# A nanobody on the loop face of an aldo/keto reductase

The target is an aldo/keto reductase from Pseudomonadota, possibly one domain of the protein. Enzymes of this family typically use a nicotinamide cofactor to reduce aldehydes and ketones.

Target sequence: MQFKPLGHTGINLPEICLGTMTFGEQNTQQEAFEQLNYALEHGLYFWDTAEMYSVPPKPETYGATETILGNWFAQHGQRDKVFLASKIAGPGFGGTHIRDGHTKFNSEHISQAIDGSLKRLKTDYIDLYQLHWPERHTNFFGTLAYGNQQAQNDYDTTPLEETLLALQKEINRGRIRYIGLSNETPWGTMKFLQLAENLALLQIVG

The binder is a nanobody, a single antibody domain that reads its target through three loops, CDR1 to CDR3. Residues are numbered sequentially along each chain as shown, not by an antibody scheme.

Starting design: QVQLVESGGGLVQVGGSLRLSCVVSGSSSDIRGVGWYRQAPGKRREMVADILSANLFLYAGSVKGRFTISRDNAKKTSYLQMNNVKPEDTGVYYCRLLRRGLYWGQGTQVTVSS

In silico complex, binder last:
Amino acid sequence: MQFKPLGHTGINLPEICLGTMTFGEQNTQQEAFEQLNYALEHGLYFWDTAEMYSVPPKPETYGATETILGNWFAQHGQRDKVFLASKIAGPGFGGTHIRDGHTKFNSEHISQAIDGSLKRLKTDYIDLYQLHWPERHTNFFGTLAYGNQQAQNDYDTTPLEETLLALQKEINRGRIRYIGLSNETPWGTMKFLQLAENLALLQIVG
Amino acid sequence: QVQLVESGGGLVQVGGSLRLSCVVSGSSSDIRGVGWYRQAPGKRREMVADILSANLFLYAGSVKGRFTISRDNAKKTSYLQMNNVKPEDTGVYYCRLLRRGLYWGQGTQVTVSS
Repeated sequence: MQFKPLGHTGINLPEICLGTMTFGEQNTQQEAFEQLNYALEHGLYFWDTAEMYSVPPKPETYGATETILGNWFAQHGQRDKVFLASKIAGPGFGGTHIRDGHTKFNSEHISQAIDGSLKRLKTDYIDLYQLHWPERHTNFFGTLAYGNQQAQNDYDTTPLEETLLALQKEINRGRIRYIGLSNETPWGTMKFLQLAENLALLQIVG
Repeated sequence: QVQLVESGGGLVQVGGSLRLSCVVSGSSSDIRGVGWYRQAPGKRREMVADILSANLFLYAGSVKGRFTISRDNAKKTSYLQMNNVKPEDTGVYYCRLLRRGLYWGQGTQVTVSS
């Protein structure tokens, strides 16, 4: 996975982070803890997770990765040493079990997603919160999510401005710190940046 | 109530140094999530430096290598050491705490003179 900086200030995050997508599927909690401890010992302070993990997405393992990380934080009390990234799932991509399908990027669904992630992670903040993939119709992950990827004017698609304002509200509440995009198109990235600048929003990072 | 008070601003000559301080007050407040921002005339407020975690720091490209952010948790104080200042560093400098809310200081003016 790749970070995309969204600000014009030249903000650069580490290119190497600890991926956690197998915790709770291929890796037990004990195996995951060994990896997390090893990462800290070797200076890997940037940890990346998502509400939908583990991968492959299944109802049985939904949220397992964030839960394992939360258990680690509760046991070790070292949350402040970790720059923690998580992601909100969009619609499609086999994730109808996520929040009962409430996976739009509107204010209500974003608030619900953050509530769930903070509970599983056992922390009151996330350092980098990412849109895991676009809500609108686009080609991503080398597959098409038919019905949502081919039209920018989908009747039920949340306007990007509304999404940005919802995320800014969560920043103002102190629940997320930086915002990012994952698996976005160049067009979507440019539109987000334009809207953030026009709205004078702060703390947007890719 | 959480309060942030910046100090240490003023006039500084090009190439000089200045140290800004931000004291965070309020019972049970902690200093996690402290960062420094600045606003030049006619421009938006922008990030200058942030402490991302205990061992991870972030700097705007324009100040990297010249500015250093630090904190003293016991004193609930963040510092921005500004070295080798340039005219483009002129502006109002704000500290920001992002922890159970978003809090800003009143700002301190830094003016770099040639």

Every structure and every binding outcome here is a computed prediction; no laboratory measurement stands behind any of them.

In the starting model, CDR2 and CDR3 do most of the work. In CDR2, binder Asp50 forms a salt bridge with target Arg177 and a hydrogen bond to target Tyr178. Leu52, Leu56 and Leu58 cover a greasy patch that includes target Ile11, Pro14, Phe83 and Tyr178. In CDR3, Arg99 and Arg100 both form salt bridges with target Asp124, Leu98 rests on Ile171, Gly174 and Arg177, and the backbones of Gly101 and Leu102 pair with those of target Arg173 and Asn172. From CDR1, Arg32 lies against target Asp80. One awkward feature is binder Arg96, whose positive charge sits close to that of target Arg177.

Each design below alters the parent, the best-ranked binder up to that point.

## Arginine 99 to histidine

With arginine 99 changed to histidine, this binder is predicted to bind the target far more loosely than the parent, which stays in place. In the parent, Arg99 in CDR3 forms a salt bridge with target Asp124. The variant's computed placement is too uncertain to show what His99 does instead. A likely reason for the drop is charge: histidine is smaller and mostly neutral at ordinary pH, so it is a weaker partner for an aspartate.

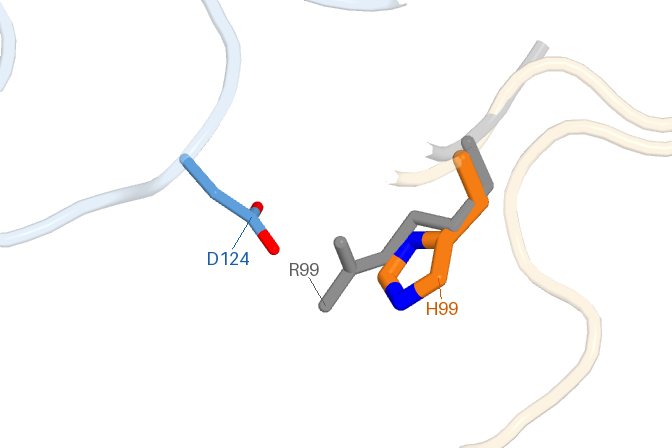
Arginine 99 to histidine near target Asp124, with the old side chain in gray, the new one in orange and the target's residues in blue. The close-ups each come from a single predicted structure, whose polar contacts are dashed; only those that persist from model to model count as bonds in the text.

## Glycine 33 to asparagine, asparagine 55 to threonine, leucine 58 to isoleucine

This design carries glycine 33 to asparagine in CDR1, with asparagine 55 to threonine and leucine 58 to isoleucine in CDR2, and is predicted to underperform the parent, which is kept. Asn33 merely grazes target Tyr125 and Arg177, and Thr55 still rests on target Tyr45 as Asn55 did. Ile58 keeps its contact with target Ile11 but loses Tyr178, and neighboring Leu52 loses Tyr178 too. Leu56 exchanges Phe83 for Phe3. The thinner greasy contact around Tyr178 may explain the result, though the three substitutions cannot be separated.

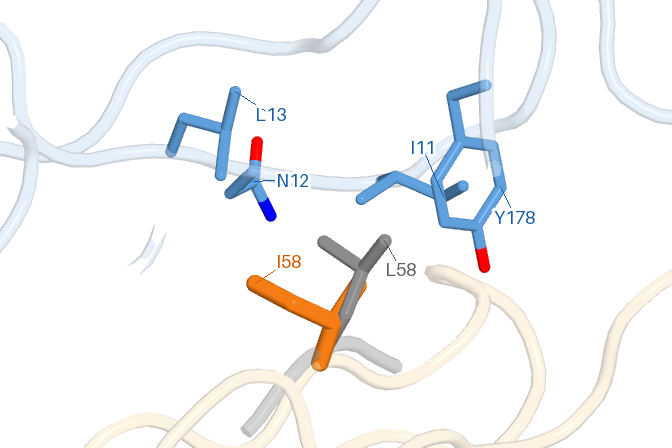
Leucine 58 to isoleucine near target Ile11, Asn12, Leu13 and Tyr178.

## Leucine 52 to tyrosine, serine 53 to glutamine, leucine 56 to isoleucine

Take leucine 52 to tyrosine, serine 53 to glutamine and leucine 56 to isoleucine, all in CDR2: the predicted call is a large reduction in binding, and the parent stands. In the parent, Leu52 covers target Phe83 and Tyr178, Ser53 hydrogen-bonds through its side chain to the backbone of Lys81, and Leu56 sits on Pro14 and Phe83. No reliable placement emerges for the variant, so its new contacts are unknown. Two of the three new side chains are bulkier, and crowding in a closely fitted loop is a plausible cause, but no single substitution can be blamed.

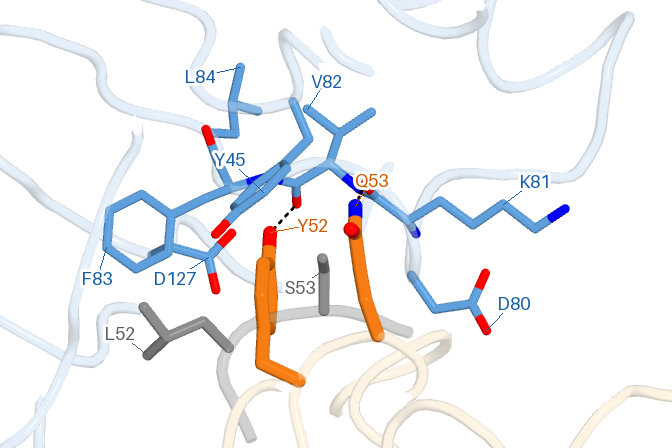
Leucine 52 to tyrosine and serine 53 to glutamine, with target Tyr45, Asp80, Lys81, Val82, Phe83, Leu84 and Asp127.

## Arginine 100 to glycine, leucine 102 to glutamate

Within CDR3, the paired change of arginine 100 to glycine and leucine 102 to glutamate is predicted to decrease affinity for the target sharply, so the parent is retained. Arg100 had formed a salt bridge with target Asp124. Leu102 had rested on target Asn172 while its backbone paired with that residue's backbone. The variant's pose is too doubtful to read. Glycine has no side chain with which to answer Asp124, which probably contributes; what Glu102 adds or costs is not isolated here.

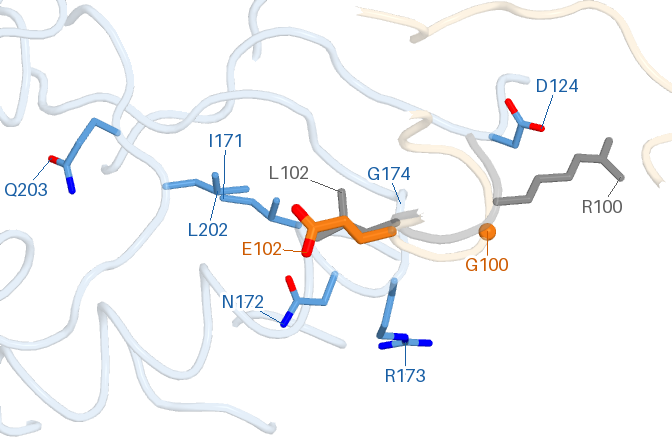
Arginine 100 to glycine and leucine 102 to glutamate near target Asp124, Ile171, Asn172, Arg173, Gly174, Leu202 and Gln203.

## Isoleucine 51 to leucine, leucine 52 to phenylalanine, leucine 58 to proline

With isoleucine 51 to leucine, leucine 52 to phenylalanine and leucine 58 to proline together in CDR2, the binder is predicted to hold the target much more loosely, and the parent is unchanged. In the parent, the backbones of Ile51 and Leu52 both hydrogen-bond to target Arg177, while the side chains of Leu52 and Leu58 cover Phe83, Ile11 and Tyr178. The model offers no dependable interface for the variant. Proline is rigid and cannot donate a backbone hydrogen bond, so it may disturb the loop, but the other two substitutions remain possible contributors.

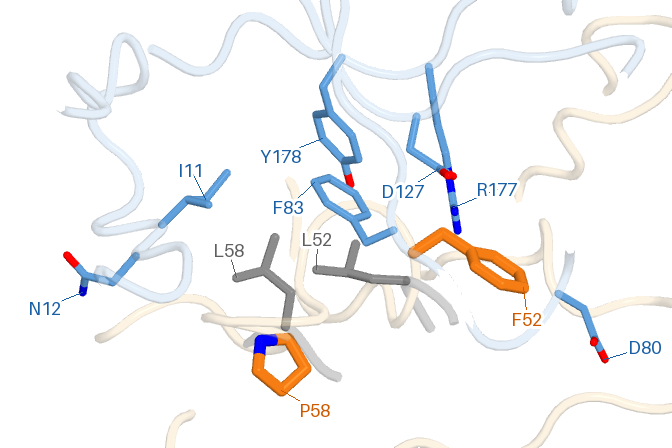
Leucine 52 to phenylalanine and leucine 58 to proline, laid onto the earlier design's pose, with target Ile11, Asn12, Asp80, Phe83, Asp127, Arg177 and Tyr178.

## Aspartate 50 to tyrosine, tyrosine 59 to histidine

This design combines aspartate 50 to tyrosine with tyrosine 59 to histidine and is predicted to fall far short of the parent, which remains. Asp50 is the parent's negative charge facing target Arg177, and it also hydrogen-bonds to Tyr178. Tyr59 has no steady target contact. The variant cannot be placed with confidence, but tyrosine carries no charge to balance Arg177, so the lost salt bridge is a reasonable suspect. The histidine was not tested alone.

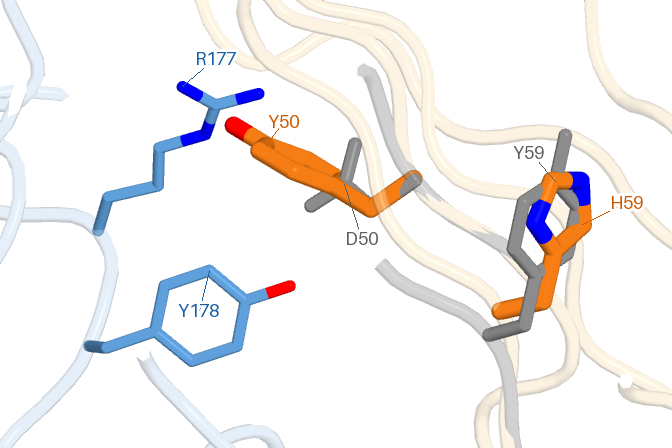
Aspartate 50 to tyrosine and tyrosine 59 to histidine, laid onto the earlier design's pose, near target Arg177 and Tyr178.

## Leucine 56 to alanine, leucine 58 to phenylalanine

For leucine 56 to alanine with leucine 58 to phenylalanine, the predicted call is strongly reduced binding, leaving the parent as it was. Leu56 had covered target Pro14 and Phe83, and Leu58 had covered Ile11 and Tyr178. The modelled pose of the variant is not trustworthy enough to show replacements. One substitution removes greasy bulk and the other adds it, so the fit of the patch is probably upset, though which change matters more is unknown.

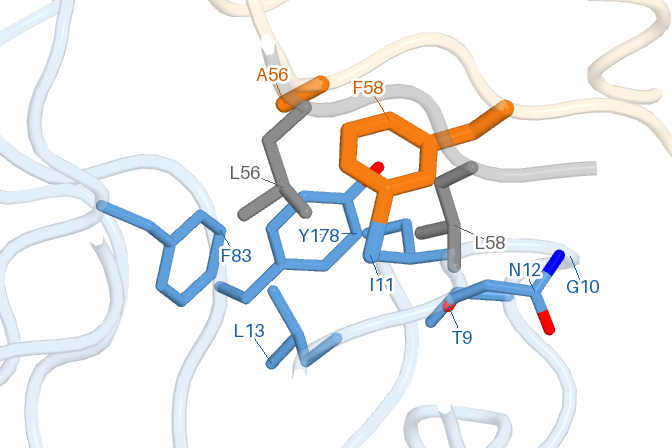
Leucine 56 to alanine and leucine 58 to phenylalanine near target Thr9, Gly10, Ile11, Asn12, Leu13, Phe83 and Tyr178.

## Leucine 98 to phenylalanine

Within CDR3, leucine 98 to phenylalanine is predicted to increase the binder's affinity for the target, and this design becomes the new parent. Leu98 had rested on target Ile171, Gly174 and Arg177. Phe98 leaves Ile171 but reaches Tyr125 and Ile176 while keeping Gly174 and Arg177. Its broader aromatic face probably suits this mixed pocket better. The hydrogen bond from framework Arg44 to the backbone of target Glu197 disappears, evidently without spoiling the prediction. As the only substitution, Phe98 can be credited directly.

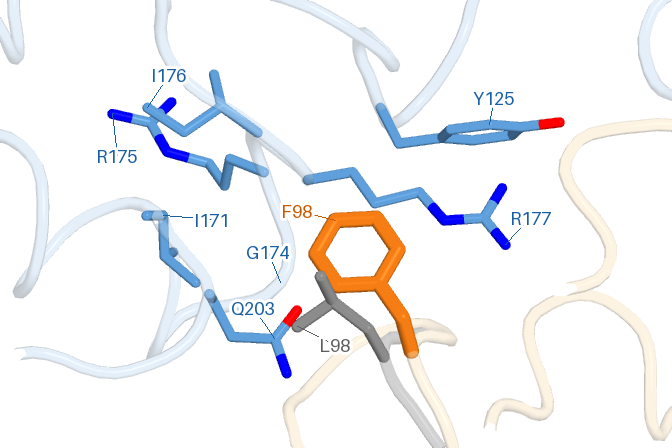
Leucine 98 to phenylalanine near target Tyr125, Ile171, Gly174, Arg175, Ile176, Arg177 and Gln203.

## Glycine 33 to phenylalanine, phenylalanine 98 to tyrosine

With glycine 33 to phenylalanine and phenylalanine 98 to tyrosine, this binder is predicted to bind the target more loosely than the parent, which is kept. Phe33 does make new contacts, covering target Tyr125 and Arg177 where Gly33 only grazed Arg177. Tyr98, however, gives up Tyr125, Gly174, Ile176 and Arg177 and touches only Ile171, and Asp50 loses its salt bridge with Arg177. The losses plausibly outweigh the gain, but the pair does not show which substitution sets them off.

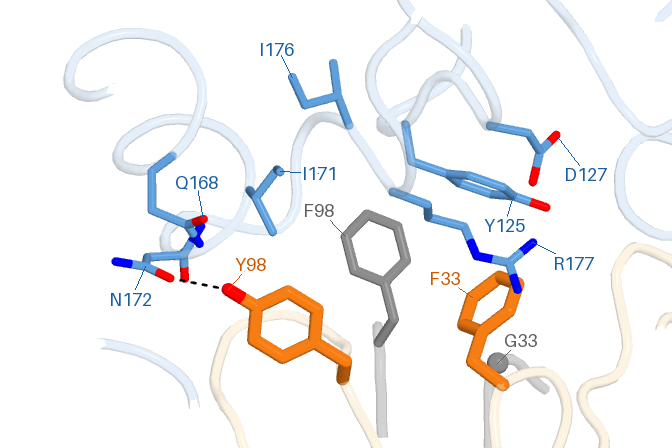
Glycine 33 to phenylalanine and phenylalanine 98 to tyrosine near target Tyr125, Asp127, Gln168, Ile171, Asn172, Ile176 and Arg177.

## Glycine 33 to tryptophan, leucine 52 to asparagine, leucine 102 to glutamate

This design brings together glycine 33 to tryptophan, leucine 52 to asparagine and leucine 102 to glutamate; it is predicted to outperform the parent and takes its place. Trp33 covers target Phe83 and Arg177 and hydrogen-bonds to Asp127. Asn52 gives up the greasy contacts of Leu52 for a side-chain hydrogen bond to the backbone of Asp80. Glu102 now lies against Ile171 instead of Asn172 and Gln203. The whole binder shifts, and Arg32 moves its salt bridge from Asp80 to Asp124 while also meeting Tyr125. The large new aromatic surface is a likely help, but the credit belongs to the three together.

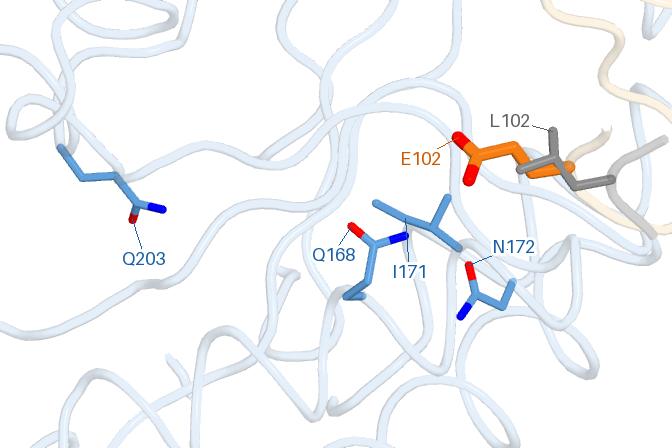
Leucine 102 to glutamate near target Gln168, Ile171, Asn172 and Gln203.

## Aspartate 30 to proline, phenylalanine 57 to lysine

Take aspartate 30 to proline in CDR1 and phenylalanine 57 to lysine in CDR2: the predicted call is enhanced binding, and the pair is carried forward as the new parent. The residues themselves explain little. Neither Asp30 nor Pro30 has a steady target contact, and Lys57 only skims target Tyr45 where Phe57 touched nothing. The changes appear elsewhere: Trp33 now stacks against and hydrogen-bonds to Tyr125, Arg100 rests on Arg173, and Arg96 is no longer crowded against the like charge of Arg177. How the two substitutions bring this about is unclear.

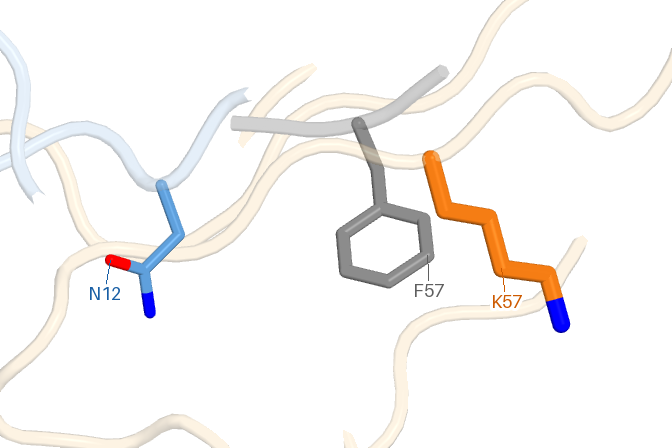
Phenylalanine 57 to lysine near target Asn12.

## Asparagine 52 to lysine, lysine 57 to serine, leucine 58 to phenylalanine

Within CDR2, asparagine 52 to lysine, lysine 57 to serine and leucine 58 to phenylalanine are together predicted to decrease affinity by a wide margin, so the parent holds. This is a caution against counting contacts. Lys52 gains a salt bridge with target Asp127 and several neighbors, and Phe58 covers Ile11, Leu13, Phe83 and Tyr178, where Leu58 covered only Phe83. Ser57 touches nothing steadily. Yet the binder shifts and Trp33 loses Tyr125. Lys52 also sits near the like charge of target Arg79, a possible cost, but the contacts do not fully account for so large a drop.

## Aspartate 50 to phenylalanine, leucine 56 to isoleucine, glutamate 102 to leucine

With aspartate 50 to phenylalanine, leucine 56 to isoleucine and glutamate 102 to leucine, this binder is predicted to bind the target far more loosely, and the parent remains. Asp50 had kept its salt bridge with target Arg177 and its hydrogen bond to Tyr178, Leu56 had covered Tyr45 and Phe83, and Glu102 had only brushed Asn172. The variant yields no pose worth interpreting. Phenylalanine cannot balance the charge of Arg177, which probably counts against it, though the other changes may share the blame.

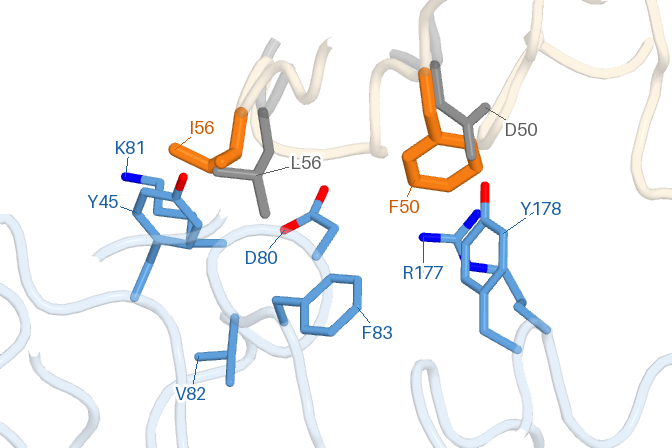
Aspartate 50 to phenylalanine and leucine 56 to isoleucine, laid onto the earlier design's pose, with target Tyr45, Asp80, Lys81, Val82, Phe83, Arg177 and Tyr178.

## Tryptophan 33 to tyrosine, glutamate 102 to leucine

This design carries tryptophan 33 to tyrosine and glutamate 102 to leucine and is predicted to underperform the parent by a large margin; the parent is kept. Tyr33 still rests on target Tyr125 and Arg177 but lacks Trp33's hydrogen bond to Tyr125. Leu102 skims Asp124 rather than Asn172. The pose shifts, and Leu58 loses Phe83, Arg100 loses Arg173 and the Gly101 backbone loses its pairing with Asn172. Tyrosine's smaller ring may anchor CDR1 less well, but the pair leaves that unproven.

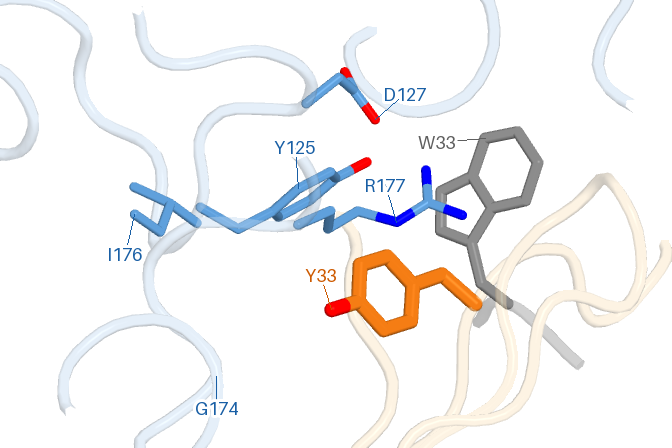
Tryptophan 33 to tyrosine near target Tyr125, Asp127, Gly174, Ile176 and Arg177.

## Phenylalanine 98 to asparagine

For phenylalanine 98 to asparagine, the predicted call is reduced binding, and the parent is unchanged. Phe98 had covered target Tyr125, Gly174, Ile176 and Arg177. Asn98 replaces all of that with one side-chain hydrogen bond to the backbone of Ile171. Nearby, Trp33 loses its hydrogen bond to Tyr125, and the Gly101 backbone loses Asn172. A small polar side chain probably cannot fill the space that the aromatic ring had occupied, and here the substitution stands alone.

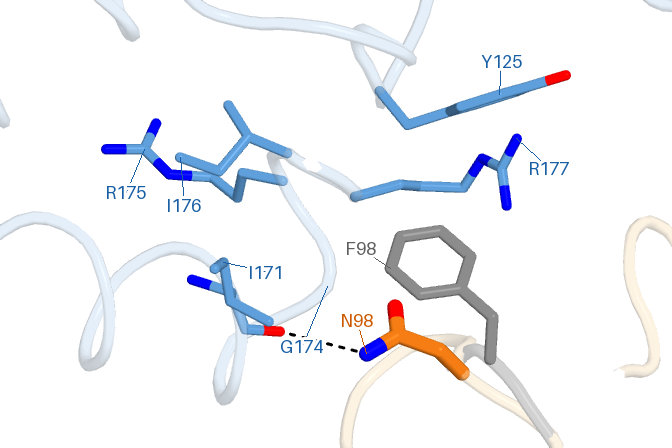
Phenylalanine 98 to asparagine near target Tyr125, Ile171, Gly174, Arg175, Ile176 and Arg177.

## Tyrosine 59 to asparagine

Within CDR2, tyrosine 59 to asparagine is predicted to leave the binder's affinity for the target about the same, and the parent is retained. In this pose, residue 59 meets the target through its backbone, which pairs with the backbone of target Asn12, and Asn59 preserves that pairing. Leu58 also gains Tyr178. The likely reason for the small effect is that the side chain is not what makes the contact.

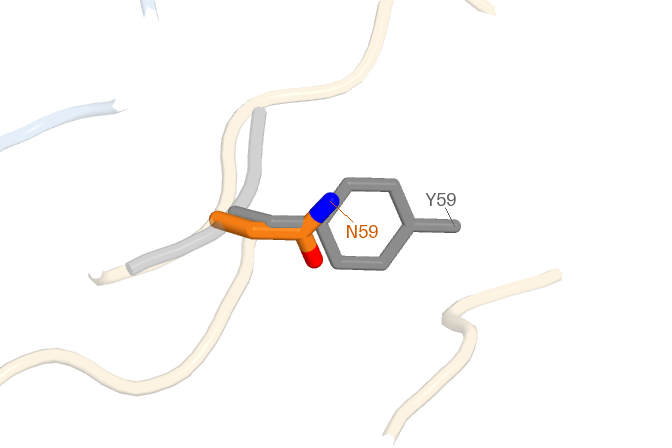
Tyrosine 59 to asparagine, with no target residue close enough to be drawn.

## Arginine 100 to lysine, glycine 101 to phenylalanine

With arginine 100 to lysine and glycine 101 to phenylalanine in CDR3, this binder is predicted to bind the target more loosely than the parent, which stays. Arg100 had rested on target Arg173, whereas Lys100 only grazes it and Gly174. Phe101 loses the backbone pairing that Gly101 made with Asn172 and barely meets that residue. Arg96 again comes close to the like charge of Arg177. Phenylalanine's bulk may keep the loop from sitting close, though the lysine could contribute as well.

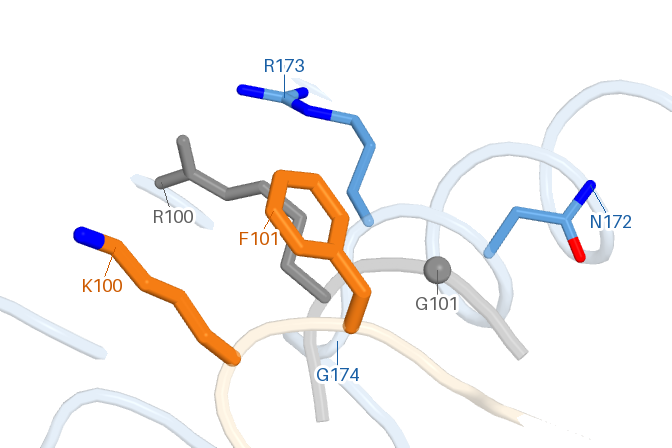
Arginine 100 to lysine and glycine 101 to phenylalanine near target Asn172, Arg173 and Gly174.

## Arginine 32 to glutamine, phenylalanine 98 to tyrosine

This design pairs arginine 32 to glutamine in CDR1 with phenylalanine 98 to tyrosine in CDR3 and is predicted to fall far below the parent, which is kept. Gln32 still rests on target Tyr125 but loses the salt bridge with Asp124; Arg100 picks up that partner instead. Tyr98 keeps Tyr125, Gly174 and Arg177, loses Ile176 and gains a side-chain hydrogen bond to the backbone of Gly174. Trp33 loses Tyr125 altogether. Removing the charge at position 32 probably hurts, but the two substitutions are not separated.

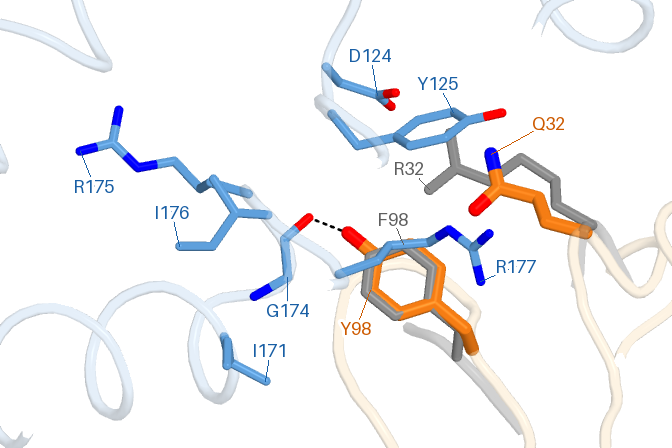
Arginine 32 to glutamine and phenylalanine 98 to tyrosine near target Asp124, Tyr125, Ile171, Gly174, Arg175, Ile176 and Arg177.

## The best design overall

The best-ranked binder is the one that gained proline 30 and lysine 57. It differs from the starting design at six positions, Pro30, Trp33, Asn52, Lys57, Phe98 and Glu102, and is predicted to bind far better than that start.

Final design: QVQLVESGGGLVQVGGSLRLSCVVSGSSSPIRWVGWYRQAPGKRREMVADINSANLKLYAGSVKGRFTISRDNAKKTSYLQMNNVKPEDTGVYYCRLFRRGEYWGQGTQVTVSS

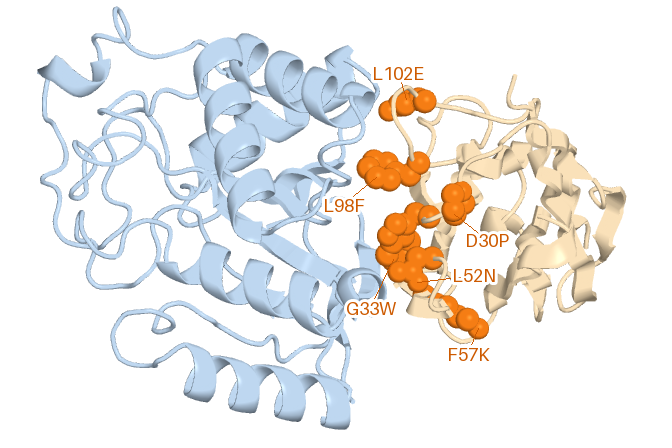
The whole final complex, with the target in pale blue, the binder in pale orange and the side chains that differ from the start as orange spheres.

## What this target wants from a binder

The predictions favor an aromatic, nonpolar side chain at binder position 98, set among target Tyr125, Gly174, Ile176 and Arg177. This is the best-supported lesson: phenylalanine improves on leucine by itself, asparagine alone is worse, and tyrosine appears only in weaker designs, though always with a partner substitution.

Position 33 appears to want tryptophan, which reaches Tyr125 and Arg177. Asparagine, phenylalanine and tyrosine there all belong to weaker designs, but none was tried alone, nor was tryptophan.

Charge should answer charge. Asp50 faces target Arg177, and both uncharged aromatic replacements sit in designs that fall far behind. Arg32 faces Asp124 in the final pose, and its one replacement, glutamine, also accompanies a large loss. Arg99 mattered in the starting pose, where histidine alone was costly; it was not retested later.

Around target Phe83, the predictions favor keeping Leu56 and Leu58. Every replacement tried, whether smaller, larger or merely reshaped, came in a weaker design, always in company. At position 52, asparagine belongs to an improved combination, while tyrosine, phenylalanine and lysine belong to much weaker ones.

Gly101 is best left small so that its backbone can pair with Asn172, although the evidence again comes from a pair. Position 59 tolerates asparagine, since its backbone makes the contact. Position 102 depends on context: glutamate appears in both a weaker and a stronger combination. The benefit of Pro30 with Lys57 is predicted but not explained by their own contacts.

What to avoid, then, is a polar replacement for Phe98, loss of the charges facing Arg177 and Asp124, and reshaping of the leucine patch. Nor should extra contacts be taken as proof of a better binder, since the design with lysine 52 and phenylalanine 58 gained several and was still predicted to be much weaker.